The starting design is a 74-residue minibinder that lays two helices against ribosome-binding factor A from Listeria innocua serovar 6a.

Target: MNVRANRVSEQMKKELGDILNRKIKDPRLGFVTVTGVDVTGDLQEAKVFISILGTDKEKENTLLALEKAHGFIRSEIGRRIRLRKVPEMSFEIDNSIAYGNRIDELLRDLNNDQ

Starting design: SHAERQRLKRQVAAKVAEYRRLINEVERLQARKDASGDGGLRRRLARRIDELLDQAFEAKVQPFELALQIEALQ

This is the structural model for those sequences.
């Protein structure tokens, strides 16, 4: 477990959260929460775990939008984090966390408080 | 206050529902456009799709901003 890789992972998680929710102009990218980022020790690759609110179709649309925006996301990360090379990113849906999506949690809280 | 947080959460729910309605309509119009060989109809559908996508983007941004307001009340 590399201290440098862990630091980069935390930085990427923070910045990706902002990029995905505020900077991508594709409305077919739905409500995404970054639940984790794992960067390899050599800083060459990053697995980005995400939670997507919605139906299976909405999740498919979101994944396609992320793939289309890959170059933009990489450029934004490179501008925000001081690295010699941005790790190659792959996005994976995190099925292990039942309530990891920020918007979904708010909607669930509303129903429970009624 | 509890009432203020509930009001903001109801606004989140309304905007999420608005976003979903708009995206579902875009998908329906996209299917009609893809099935059409009529250039005039295709152009009209493309313009309508673009209008709906602009509206959907506006509806998508608002739940995130409302979530920040809810967090500030806690």

The binder's Val16, Tyr19, Lys60 and Pro63 gather around the target's Phe31, on a loop that also presents Lys25 and Pro27. The binder's Lys9, Arg10, Ile70 and Glu71 meet a target helix bearing Arg102, Leu106 and Leu110. All structures and binding effects here are computed, so experiments might tell a different story.

What happens when Tyr19Phe/Phe64Tyr takes a hydroxyl off one ring and adds one to another? Predicted affinity rises, and this candidate becomes the parent sequence, the basis for further substitutions. Phe19 keeps the target's Phe31 but gives up packing and a backbone hydrogen bond with Pro27. Tyr64 reaches the target's Arg22 as well as Asn21, polar neighbours that plausibly suit tyrosine. Either substitution could be responsible.

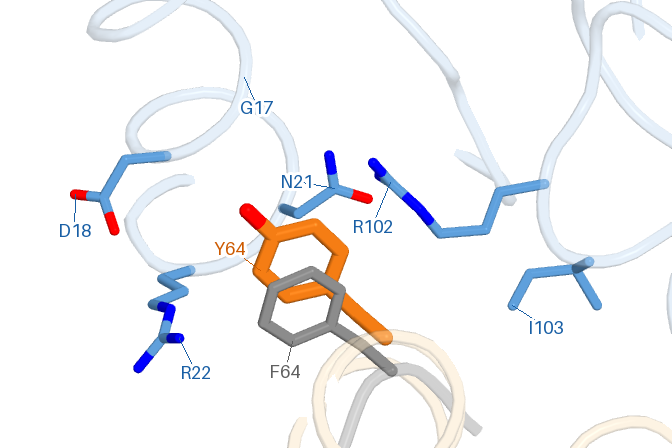
Phe64Tyr near target Asn21 and Arg22, with the old side chain gray, the new one orange and target residues blue. Each close-up shows one of several predicted models, with close polar atoms joined by dashes; the text follows the consensus of the predictions, so the two can differ.

How do two methionines fare in Arg10Met/Tyr64Met? They are predicted to impair binding, so the parent sequence stands. Met10 rests on the target's Leu110 as arginine did, while Met64 trades the target's Arg22 for Ile103. The binder's Asp54 also loses its salt bridge to target Lys25. A flexible chain may replace the ring at 64 poorly, though the pair does not isolate that effect.

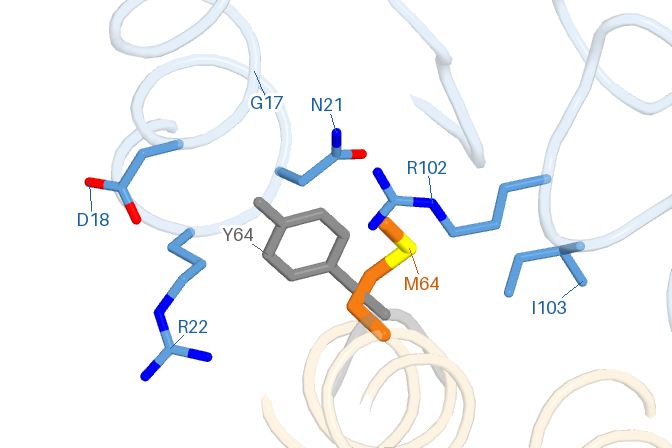
Tyr64Met beside target Asn21, Arg22 and Ile103.

And Ile23Thr/Glu71Lys? Predicted affinity falls sharply, and both are dropped. Binder position 23 only grazes the target's Pro27 with either side chain. Glu71 formed a salt bridge with the target's Arg102, whereas Lys71 finds no lasting partner, and the binder's Arg10 and Ala67 slip off that target helix. These losses may add up, but the charge reversal cannot be blamed alone.

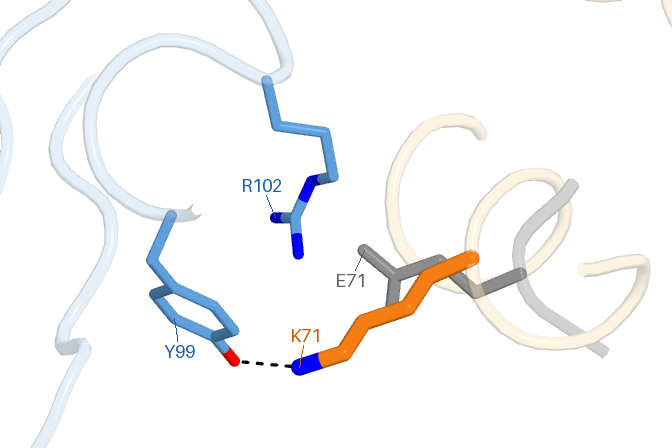
Glu71Lys near target Tyr99 and Arg102, with the old binder laid onto the new pose.

What does a lone charge reversal, Glu65Arg, do? It is expected to reduce affinity and is not kept. Glutamate paired with the target's Arg22, while arginine puts a positive charge beside it. Attraction turning to repulsion is the likely cost, and the binder's Tyr64 also shifts off that arginine.

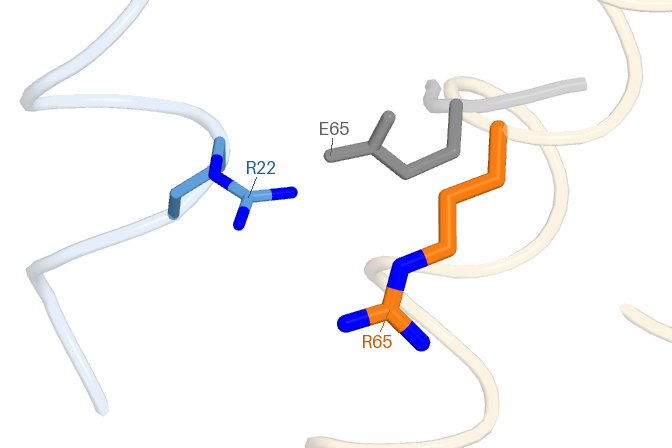
Glu65Arg next to target Arg22.

What about two threonines, Leu53Thr/Pro63Thr? Predicted affinity rises greatly, and both enter the parent sequence. Thr53 keeps the target's Pro27 and adds Lys25, while Thr63 touches the target's Phe31 and Ile103 just as proline did. Such modest contact changes hardly explain the gain. Proline lacks the backbone NH that a helix uses for hydrogen bonding, so replacing it may steady the second helix, although neither substitution is tested alone.

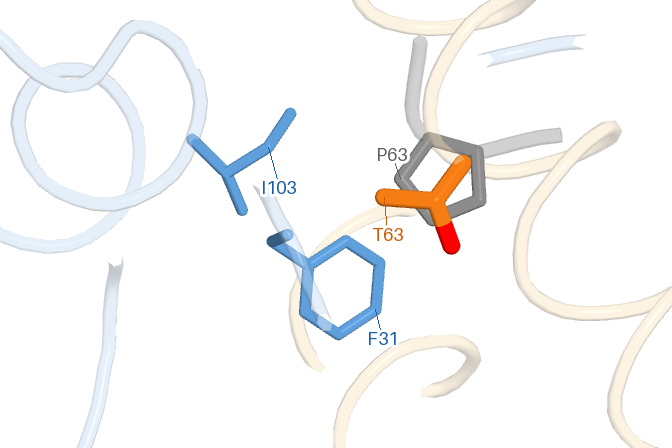
Pro63Thr against target Phe31 and Ile103.

What follows from removing a charge with Glu71Gln? Predicted affinity is essentially unchanged, and the parent sequence keeps glutamate. The salt bridge and packing with the target's Arg102 dwindle to a faint touch, which suggests that this pairing contributes little. Water competes for surface charges, so a salt bridge can be worth less than it looks.

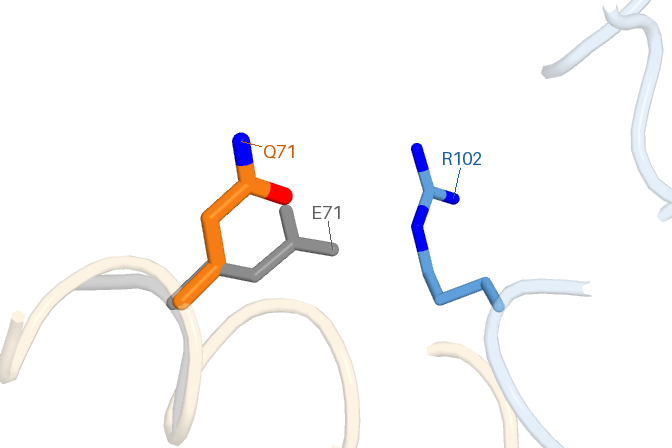
Glu71Gln beside target Arg102.

Suppose a charge is added instead, with Val12Lys? This candidate is predicted to impair binding severely and is set aside. Valine sat lightly against the target's Ile103, Leu106 and Leu107. Lysine makes no stable contact, and the binder's Lys9 and Arg10 lose their packing on target Leu110. A long, charged side chain probably fits badly beside this hydrophobic patch and disturbs its neighbours.

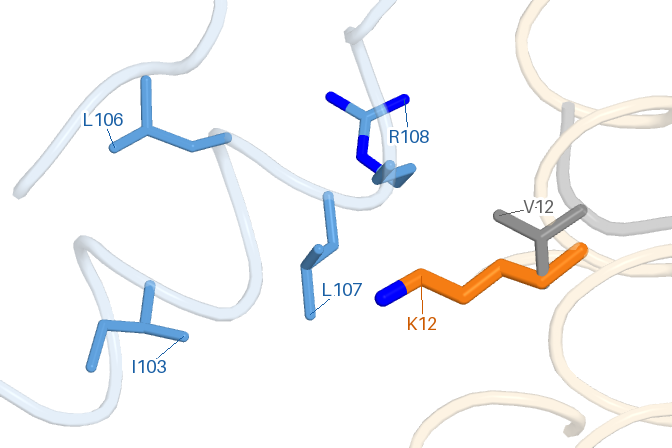
Val12Lys near target Ile103, Leu106 and Leu107.

How does lysine do elsewhere, as Tyr64Lys? Predicted affinity falls steeply, so tyrosine stays. Lys64 hydrogen-bonds to the target's Asn21 and the backbone of Val32, but no longer lies against Arg22. The new bonds apparently cannot make up for the ring's broad surface, a reading that also fits the methionine candidate.

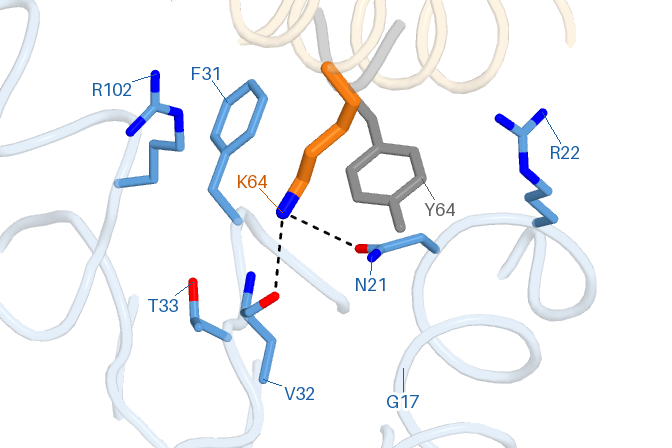
Tyr64Lys among target Asn21, Arg22, Phe31 and Val32.

What comes of Lys60Asp/Ala67Phe? The pair is expected to reduce affinity greatly and is discarded. Lys60 lay on the target's Phe31 and hydrogen-bonded to the backbone of Leu29, while Ala67 touched the target's Arg102. The candidate cannot be placed reliably, so its contacts are unknown. Aspartate lacks lysine's reach and hydrogen-bond donor, and phenylalanine may crowd the interface, but both explanations are conjecture.

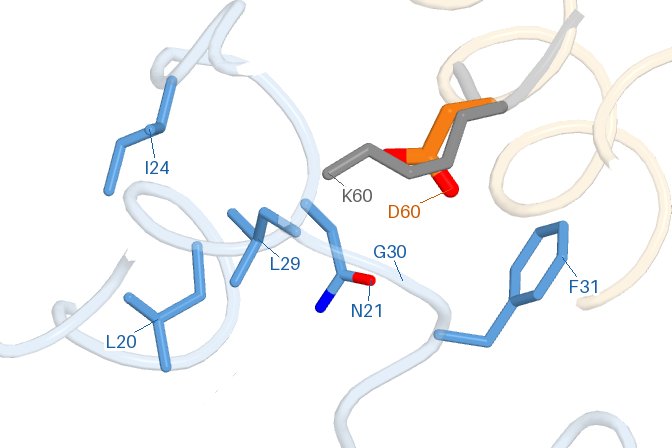
Lys60Asp near target Leu29, Gly30 and Phe31, with the variant laid onto the earlier design's pose.

Where does Leu68Asp lead? It is predicted to improve binding and joins the parent sequence. Leucine only brushed the target's Arg22, whereas aspartate forms salt bridges with both Arg22 and Arg102. The binder's Tyr64 also resettles, leaving target Arg22 for Phe31 and hydrogen bonds to Asn21 and the Val32 backbone. A carboxylate seems well matched to the space between two arginines.

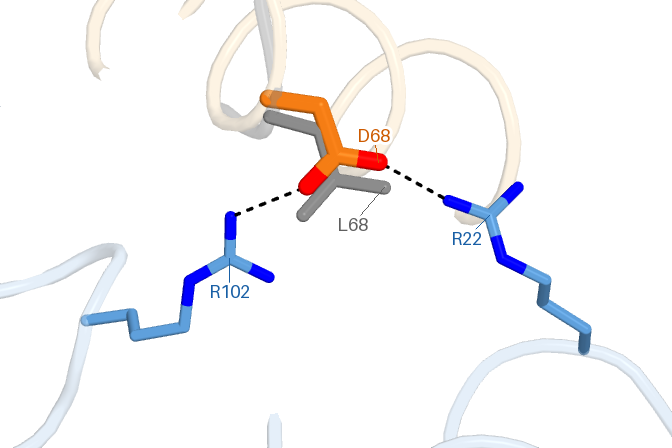
Leu68Asp with target Arg22 and Arg102.

What is the effect of Arg20His/Asp68Gln? Predicted affinity falls, leaving the parent sequence in place. Arg20's salt bridge to the target's Glu58 and Asp68's to the target's Arg22 and Arg102 all fade to glancing contacts. Lost charge pairing is a reasonable explanation, though its division between the two sites is unknown.

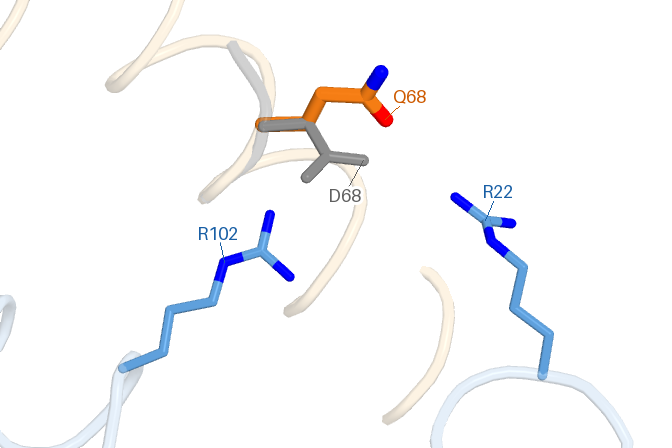
Asp68Gln with target Arg22 and Arg102.

How does Val16Phe/Glu71Gln compare? It is expected to reduce affinity markedly and is not carried forward. Phe16 keeps the target's Phe31 and Leu107 and adds the target's Leu53, while Gln71 holds target Arg102 by a hydrogen bond in place of a salt bridge. Since Glu71Gln alone was neutral in an earlier parent sequence, suspicion falls on Phe16, perhaps too bulky despite its extra contact.

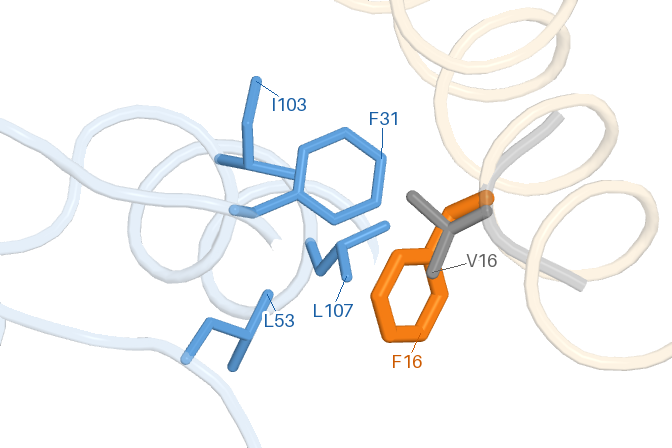
Val16Phe among target Phe31, Leu53 and Leu107.

What if one arginine goes and another arrives, in Arg10Ala/Glu71Arg? Predicted binding holds about level, and the parent sequence is retained. Ala10 scarcely reaches the target's Leu110, and Arg71 replaces the salt bridge to target Arg102 with a like charge nearby. Unless their effects cancel, both positions look tolerant here, so positive charge at 71 seems insufficient to explain the earlier Ile23Thr/Glu71Lys result.

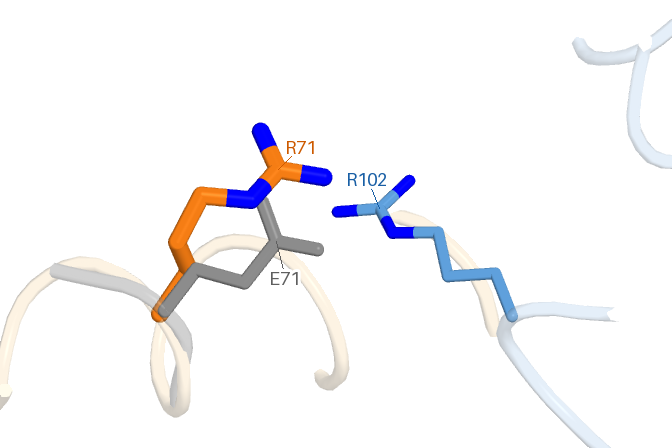
Glu71Arg beside target Arg102.

And Lys60Gln/Ala67Asp? Predicted affinity falls a long way, and neither is adopted. Gln60 stays on the target's Phe31 but moves its backbone hydrogen bond from Leu29 to Gly30. Asp67 gains packing on target Leu106 and a salt bridge to Arg102, both of which alanine hardly touched. Meanwhile the binder's Phe57 loses target Arg22 and Ile24, so a disturbed fit around the loop may outweigh the new contacts.

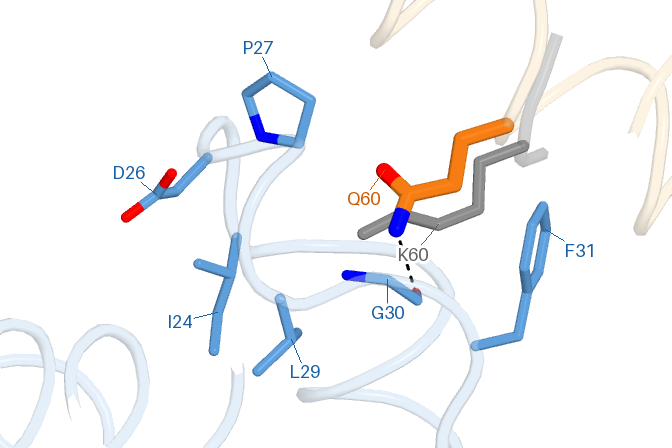
Lys60Gln along target Pro27, Leu29, Gly30 and Phe31.

What should we expect from Phe57Lys/Glu71Leu? It is predicted to impair binding heavily, and the parent sequence stands. Phe57 spanned the target's Arg22, Ile24 and Lys25, but lysine keeps only Lys25, which also loses its salt bridge to the binder's Asp54. Leu71 lets go of target Arg102. Given the tolerance seen at 71, swapping the ring for a positive charge in a basic neighbourhood is the likelier cause.

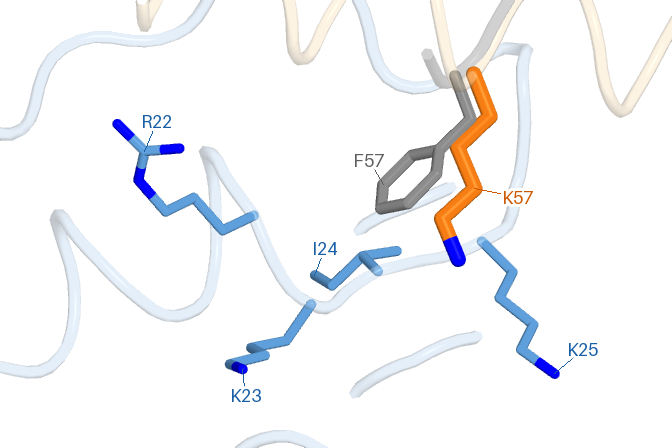
Phe57Lys by target Arg22, Ile24 and Lys25.

What does Arg10Gln do by itself? Predicted affinity stays about the same, and arginine remains. Glutamine leans on the target's Leu110 as arginine did, suggesting that this contact has no need of a charge.

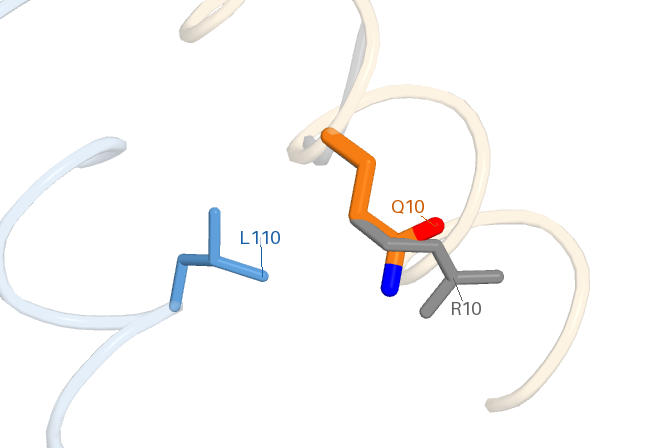
Arg10Gln against target Leu110.

How does the interface respond to Phe57Asp/Lys60His? Predicted affinity falls sharply, and the candidate is rejected. Asp57 touches the target's Pro27 in place of Arg22, Ile24 and Lys25. His60 keeps target Phe31 but, like glutamine, bonds to the backbone of Gly30 instead of Leu29. The binder's Asp54 again loses its salt bridge. Both substitutions plausibly loosen the hold on the loop, though their shares cannot be separated.

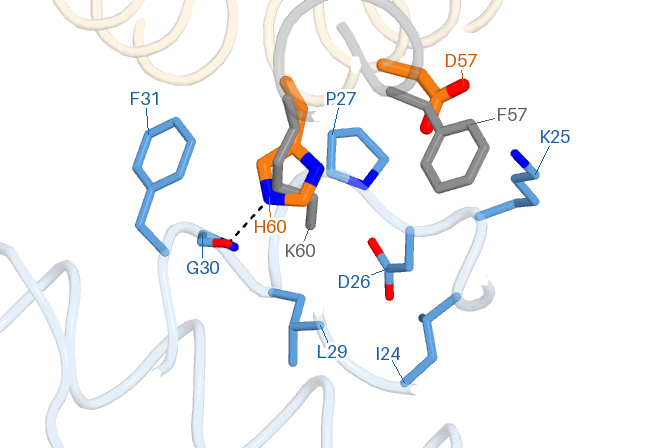
Phe57Asp/Lys60His along target Ile24, Lys25, Pro27, Gly30 and Phe31.

The best design overall carries Tyr19Phe/Leu53Thr/Pro63Thr/Phe64Tyr/Leu68Asp, a combination expected to enhance affinity greatly over the start, with a confidently modelled interface.

Final design: SHAERQRLKRQVAAKVAEFRRLINEVERLQARKDASGDGGLRRRLARRIDELTDQAFEAKVQTYELADQIEALQ

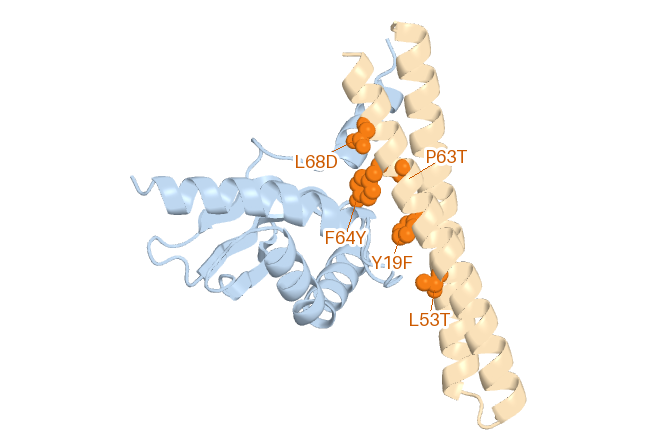
The whole final complex, with the target pale blue, the binder pale orange and side chains that differ from the start as orange spheres.

So what does this target want from a binder? The predictions favor a snug cluster around the target's Phe31, built from the binder's compact Val16, aromatic Phe19, Thr63 and a long Lys60 that reaches the target's Leu29 backbone. They favor rings at binder positions 57 and 64, with phenylalanine across target Arg22, Ile24 and Lys25 and tyrosine at target Asn21, and an aspartate at 68 between target Arg22 and Arg102. The threonines at 53 and 63 are supported only as a pair, and the evidence for 16, 19, 57 and 60 also comes from paired substitutions.

Binder positions 10 and 71 appear more forgiving. The predictions argue against lysine at 12 or 64 and arginine at 65 and, less directly, against extra bulk at 16, proline at 63, or giving up Phe57 or Lys60.